# Nanobody variants against a DUF3168 domain-containing protein

The target is a DUF3168 domain-containing protein from Sphingomonadaceae: MARARHREIRRAALAELKADAPLLAIIPADSIFPQTVPANPAWPLVKTGVLSAVTPVRGACINGAESIFAVHGFTSGVRQGSQLIETAEDHASRIGDAIAVALDGKRLPLEGGGTVRIRWTGAQLLQDAQEAGGYHTVQNFRVRHLS

The starting nanobody, numbered sequentially along its chain: QVQLVESGGGLVQAGGSLRLSCAASGNIANFPYRGWYRQTPGSQRELVATINIKESSGAGNTNYVDSVKGRFTISGDNAKNTVYLQMSSLKPEDTAVYYCNLRSAYGRGKPSEEYWGQGTQVTVSS

All structures and binding outcomes here are computed predictions, not measurements.

## The end of CDR3

Judged against the starting design, our first template, the E114Q+Y115E variant's predicted hold on the target is far looser. In the template, binder E114 makes backbone hydrogen bonds with target R79 and Q80, while Y115 rests on target Q80 and hydrogen-bonds to the backbone of G81. The variant has no reliable placement, so its contacts can't be read and neither swap can be singled out.

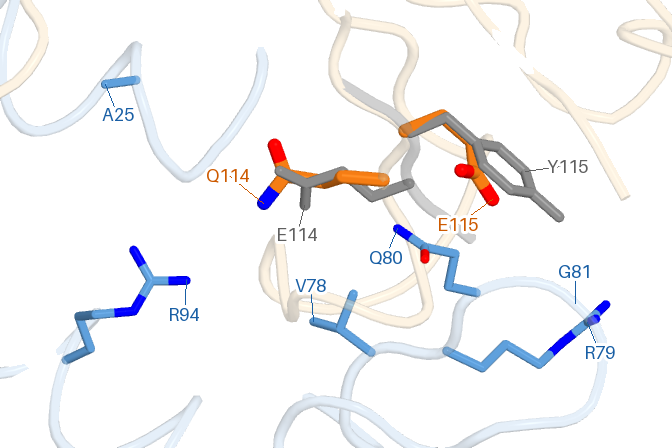
E114Q+Y115E overlaid on the template's pose near target R79, Q80 and G81, with old side chains gray, new ones orange and target residues blue. These views use one predicted model apiece and draw its polar contacts as dashes; a bond that most other predictions lack is treated as absent in the text.

For Y115R alone, the predicted call is better. Arginine's long side chain still lies against target Q80, but the bond to G81 goes, as does binder E114's bond to Q80. Meanwhile, framework Q44 and E46 pick up contacts on the target helix carrying A21 and P22. The gain may come from that shift, since nothing local explains it. This variant becomes the template.

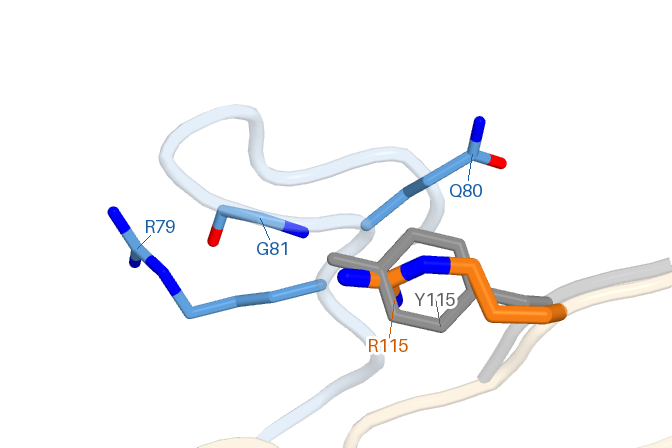
Y115R beside target R79, Q80 and G81.

## CDR2 and the middle of CDR3

Modelled affinity after N52L+A105L+Y106G+G107Y stands above that of the template. In CDR2, leucine cannot make N52's hydrogen bond to target D30 and only grazes it. In CDR3, A105 hardly reached the target, whereas L105 sits against target P28 and A42, nonpolar partners that suit leucine. G106 keeps the backbone bond with target W43, and Y107 adds a backbone bond to target S76 that G107 lacked. Credit can't be divided among the swaps, and all four carry forward.

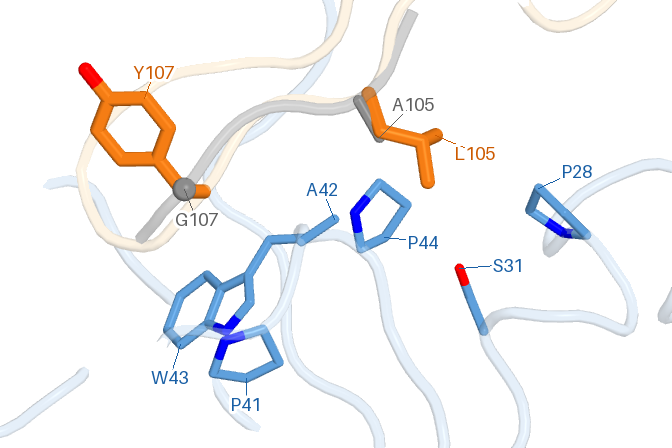
A105L and G107Y near target P28, A42, W43 and P44.

Predicted affinity for the S104N+R115Y variant goes up. CDR3 position 104 has no steady target contact as serine or asparagine. The restored Y115 stays against target Q80 and regains the bond to G81, and binder Q1 now hydrogen-bonds to the Q80 backbone. Moving away from tyrosine helped earlier, so its value may depend on the surrounding loop, or N104 may be helping indirectly. Both swaps join the template.

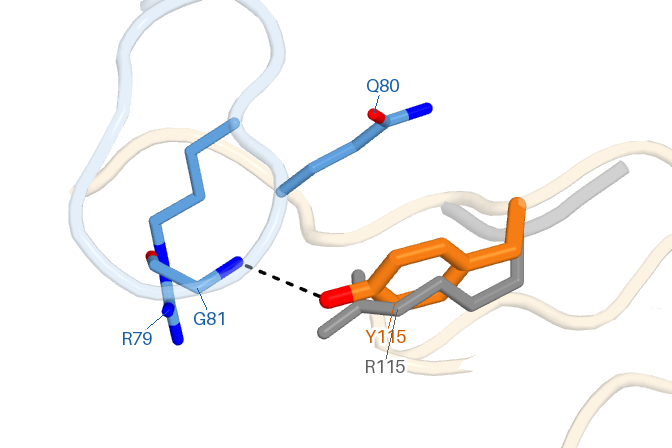
R115Y beside target R79, Q80 and G81.

The G106R variant's predicted engagement with the target likely fades. The backbone bond with target W43 survives, but arginine brings a positive charge close to target R79. Its neighbors shift too: binder L105 trades target A42 for W43 and P44, and Y107 loses its bond to target S76. Repulsion, a reshaped loop or both could be responsible.

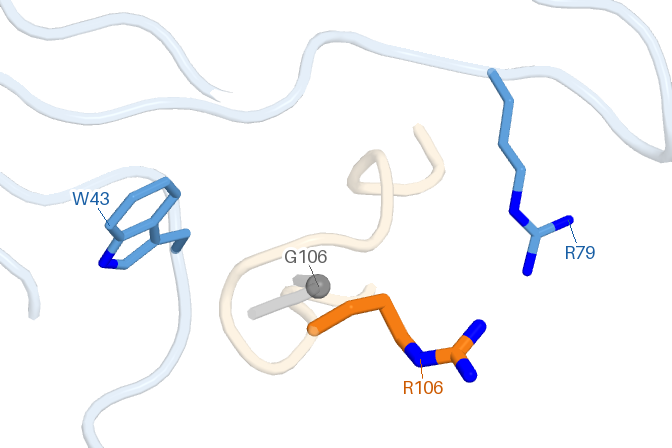
G106R with target W43 and R79.

With G106L, binding would probably be compromised, according to the prediction. Leucine also keeps the bond with target W43 and carries no charge, yet binder L105 again leaves target A42 and Y107 again lets go of S76. Charge therefore can't be the whole story. Glycine probably allows a backbone shape that seats both neighbors.

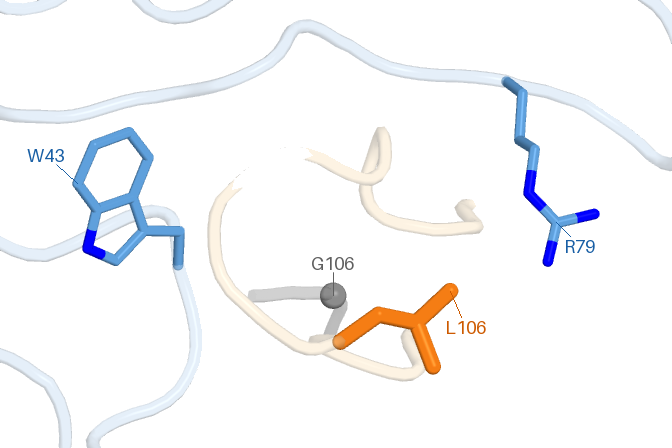
G106L with target W43 and R79.

## CDR3 along target S76 to G81

Compared with the template, P111S+E114W has a looser modelled grip. Binder P111 nestles among target S76, G77, V78, R79 and L84, and the smaller serine loses S76 and L84. W114 adds contact with target V78 and keeps the backbone bond with R79, but drops the one to Q80. Losing proline's rigid, nonpolar ring is a plausible cost, though the swaps aren't separated. The template stays.

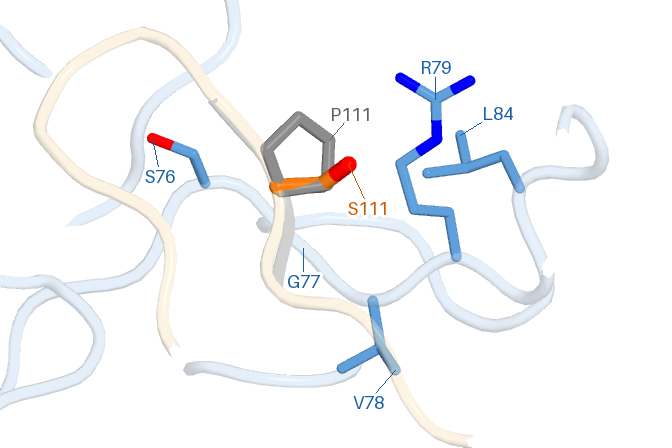
P111S against target S76, G77, V78, R79 and L84.

R108H+E113T comes out far worse in the prediction. Binder R108 lies along target W43, Q130 and E131 and forms a salt bridge with D128, while the shorter, mostly neutral histidine keeps only W43. T113 still touches target R79 and hydrogen-bonds to it, but lacks E113's salt bridge there and its bond to the G81 backbone. Either set of losses could matter.

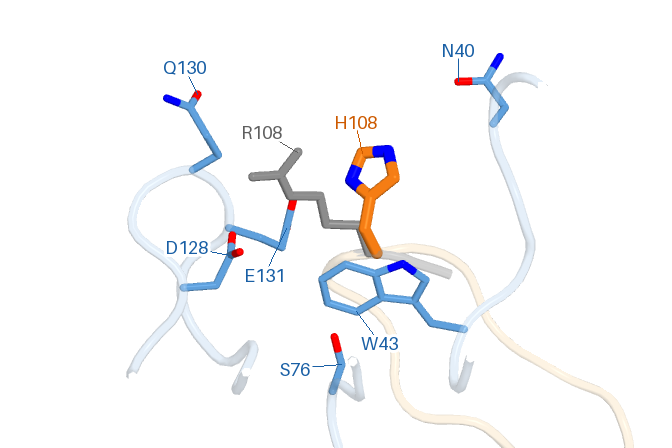
R108H near target W43, D128, Q130 and E131.

Expected affinity after Y33F+Y107G+K110E+S112E falls far below the template's. Beforehand, Y33 in CDR1 touches target P28, Y107 bonds to target S76, K110 sits near the like-charged target R79, and S112 pairs with the target backbone at G77 and R79. No dependable pose emerges afterward. K110E looks sensible on charge alone, but crowding from glutamate at 112 or extra flexibility at 107 could outweigh any benefit.

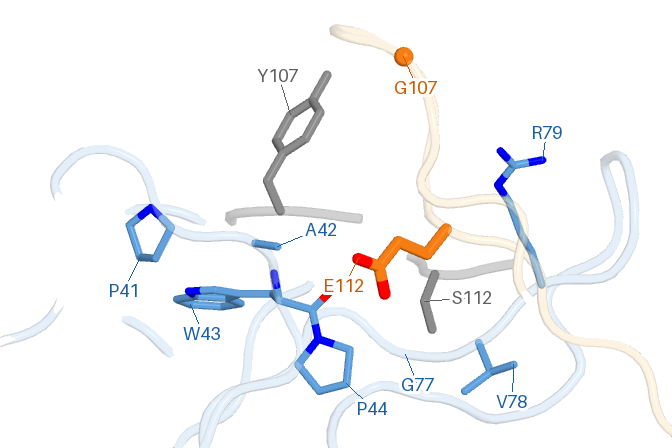
S112E and Y107G overlaid on the template's pose near target W43, P44, G77 and R79.

Predicted affinity for R103G+R108M+P111F+S112N drops sharply. These CDR3 swaps remove R103's side-chain hydrogen bond to the backbone of target A25 and the charge R108 offers target D128. They also put larger residues at 111 and 112, which fit closely along target G77 to R79. The variant can't be placed with any certainty, so the individual costs are unknown.

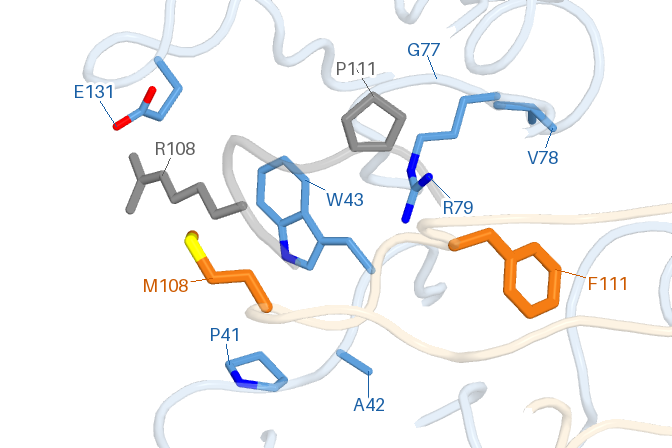
P111F and R108M overlaid on the template's pose near target W43, V78, R79 and E131.

With Y107F+E114S, modelled engagement likely weakens. F107 keeps the backbone bond to target S76 and adds contact with A42. S114 keeps its pairing with target R79 but loses the bond to Q80. Binder Q1 also releases Q80, and framework E46 leaves target A21 and P22. E114W came with those same losses, hinting that glutamate helps position the binder, though neither swap at 114 is tested alone.

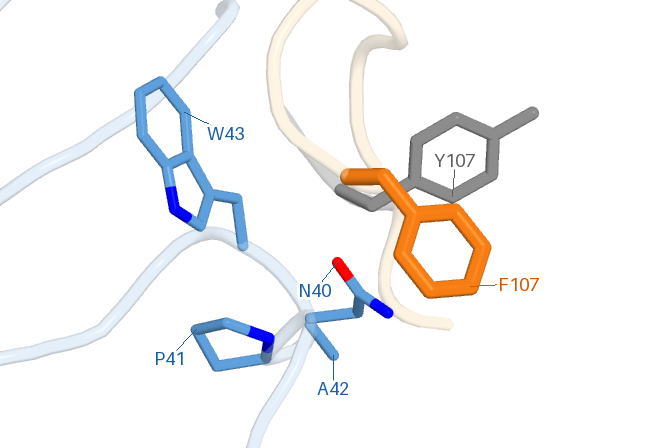
Y107F beside target N40, P41, A42 and W43.

If K110Y+P111T were made, predicted binding would probably be badly compromised. Y110 removes the positive charge near target R79 but only brushes S76. T111 retains just R79 from proline's broad footprint, and the bonds from binder Y107 to target S76 and from E114 to target Q80 disappear. Every variant replacing P111 fares worse, which suggests the ring matters, although each carries other swaps.

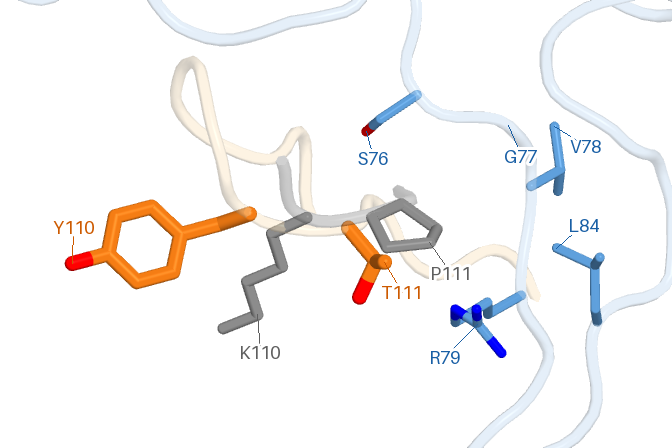
P111T and K110Y along target S76 to R79 and L84.

Against the template, the S112P variant's computed hold is looser. Serine pairs its backbone with target G77 and R79, and its hydroxyl also reaches the G77 backbone. Proline has neither a backbone NH nor a hydroxyl, and of these bonds only the R79 pairing remains. New contact with target P44 apparently doesn't make up for that.

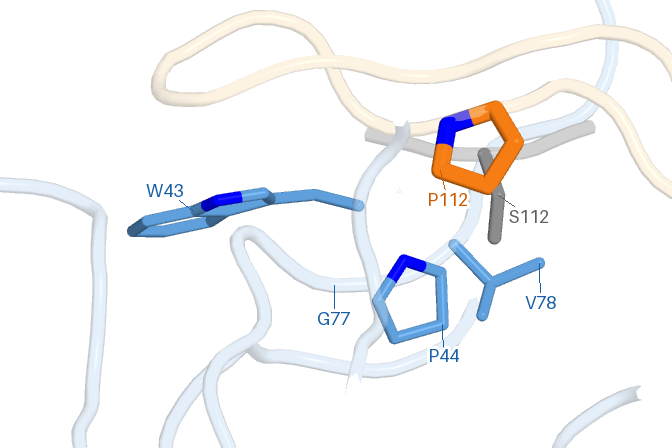
S112P among target W43, P44, G77 and V78.

The predicted verdict on E113Y is far worse. Tyrosine still lies against target R79, but the salt bridge and the hydrogen bond to the G81 backbone both go, and binder Q1 loses its bond to target Q80. A bulky neutral ring seems a poor substitute for a carboxylate here. This single swap also suggests that position 113 contributed to the R108H+E113T result.

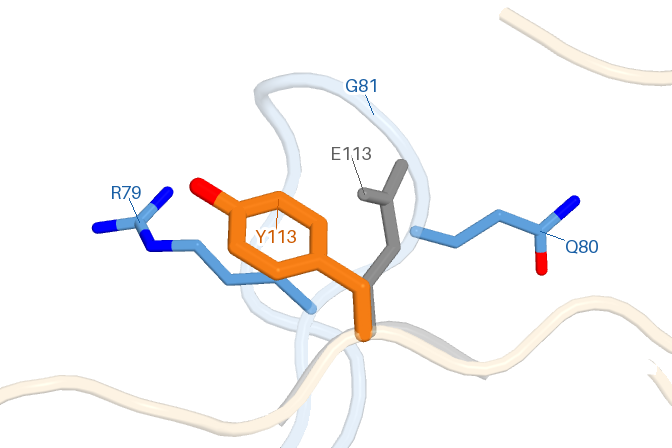
E113Y beside target R79, Q80 and G81.

Computed affinity after G106K+R108E sits far below that of the template. G106 had bonded to the backbone of target W43, and R108 had bridged to target D128. The variant finds no trustworthy pose. Glutamate at 108 would face the acidic target D128 and E131, and lysine occupies a position where arginine and leucine already fared worse, so both swaps are suspects.

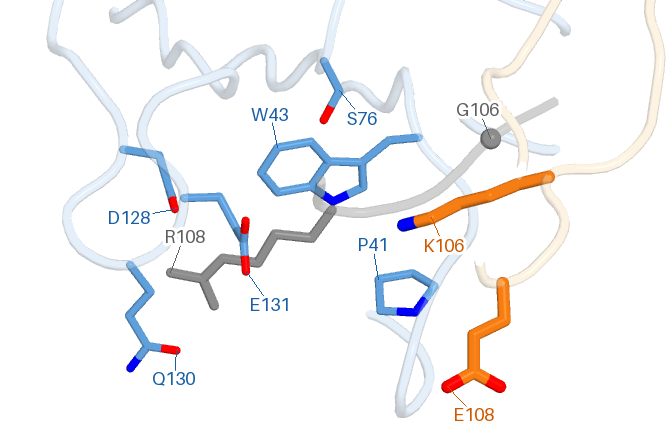
R108E and G106K overlaid on the template's pose near target W43, D128, Q130 and E131.

Predicted affinity for S112L goes down. Leucine preserves the backbone pairing with target G77 and R79 and adds contact with P44 and V78, losing only the hydroxyl's bond to G77. More contact evidently doesn't guarantee a better result. Taken with S112P, this suggests that a small polar side chain fits the spot better than a nonpolar one.

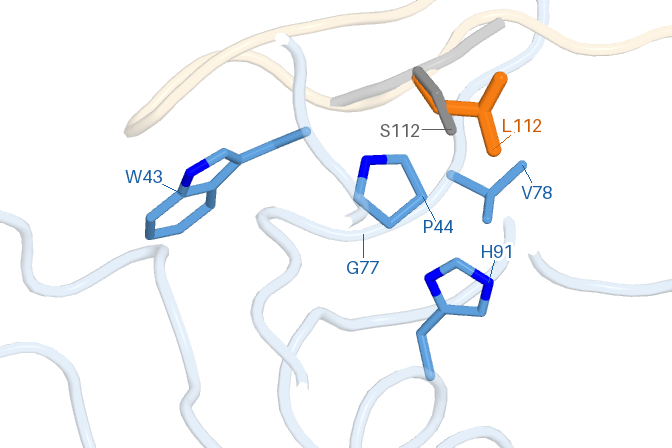
S112L among target W43, P44, G77 and V78.

The E113D variant's modelled engagement likely remains steady. The shorter aspartate loses the salt bridge with target R79, yet stays against that residue and keeps the bond to the G81 backbone, which both threonine and tyrosine lost. An acidic group able to reach G81 may therefore matter more than the salt bridge itself. The template keeps E113.

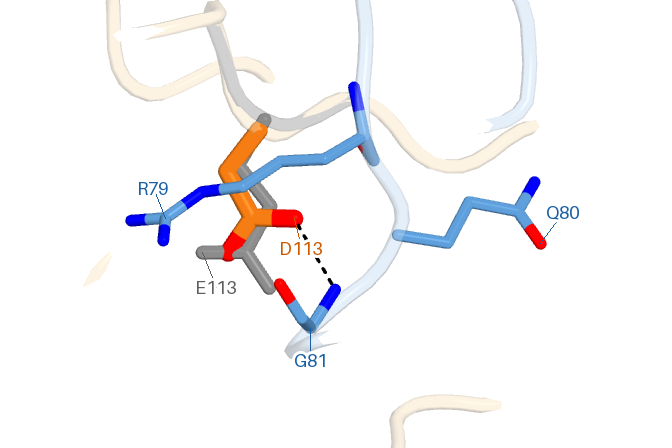
E113D beside target R79, Q80 and G81.

## CDR1 at target P28

Y33F would probably leave predicted binding untouched. Phenylalanine rests on target P28 as tyrosine does, so the hydroxyl seems dispensable, and this swap alone is unlikely to explain the earlier Y33F+Y107G+K110E+S112E result. Binder S112's side-chain bond to target G77 also disappears at no evident cost, so losing that bond probably doesn't fully explain S112L. The template keeps Y33.

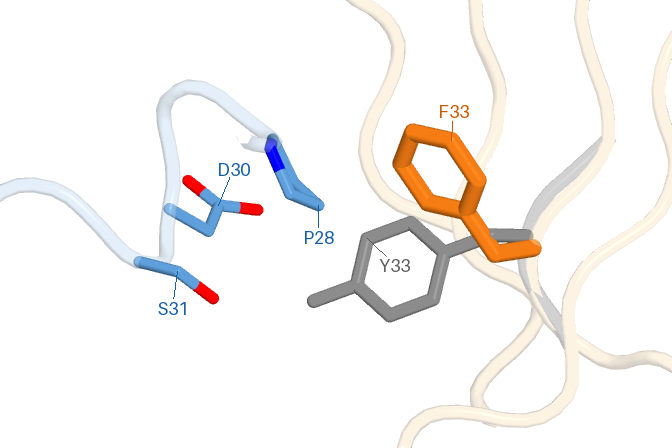
Y33F near target P28, D30 and S31.

## The whole interface

The best design is the template reached with S104N+R115Y. It differs from the start by N52L+S104N+A105L+Y106G+G107Y, has a confidently modelled interface and is predicted to bind far better.

Its sequence: QVQLVESGGGLVQAGGSLRLSCAASGNIANFPYRGWYRQTPGSQRELVATILIKESSGAGNTNYVDSVKGRFTISGDNAKNTVYLQMSSLKPEDTAVYYCNLRNLGYRGKPSEEYWGQGTQVTVSS

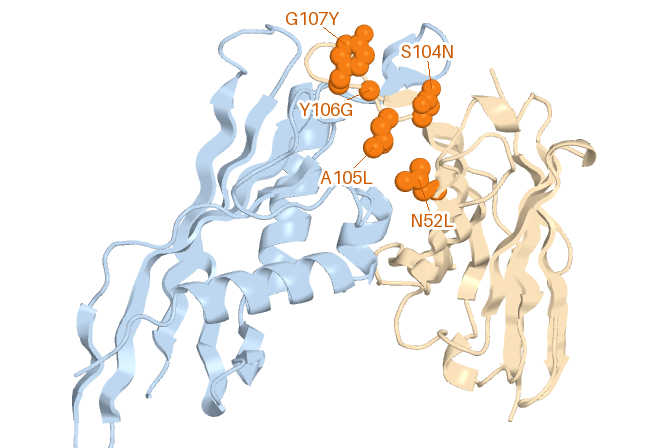
The final complex, with the target pale blue, the binder pale orange and side chains that differ from the start as orange spheres.

The predictions favor a CDR3 that runs along target S76 to G81 and pairs with its backbone. That means keeping proline at binder position 111, a small serine at 112 and an acidic residue at 113. E114 and Y115 complete the stretch, though arginine at 115 was favored in an earlier background.

Around target W43, they favor glycine at 106, flanked by a nonpolar L105 against target P28 and A42 and by Y107, whose backbone bonds to target S76. A long, positive R108 suits the acidic patch at target D128 and E131, though it was only ever changed alongside other residues. Either aromatic tried at 33 covers target P28. R103 and framework Y37, E46 and L47 meet the target's A21 to I26 helix, but none was tested alone.

The predictions argue against large side chains at 106, proline or leucine at 112 and tyrosine at 113, and less directly against replacing P111 or R108. Added nonpolar contact generally isn't favored when it comes at the expense of the loop's fit and hydrogen bonds.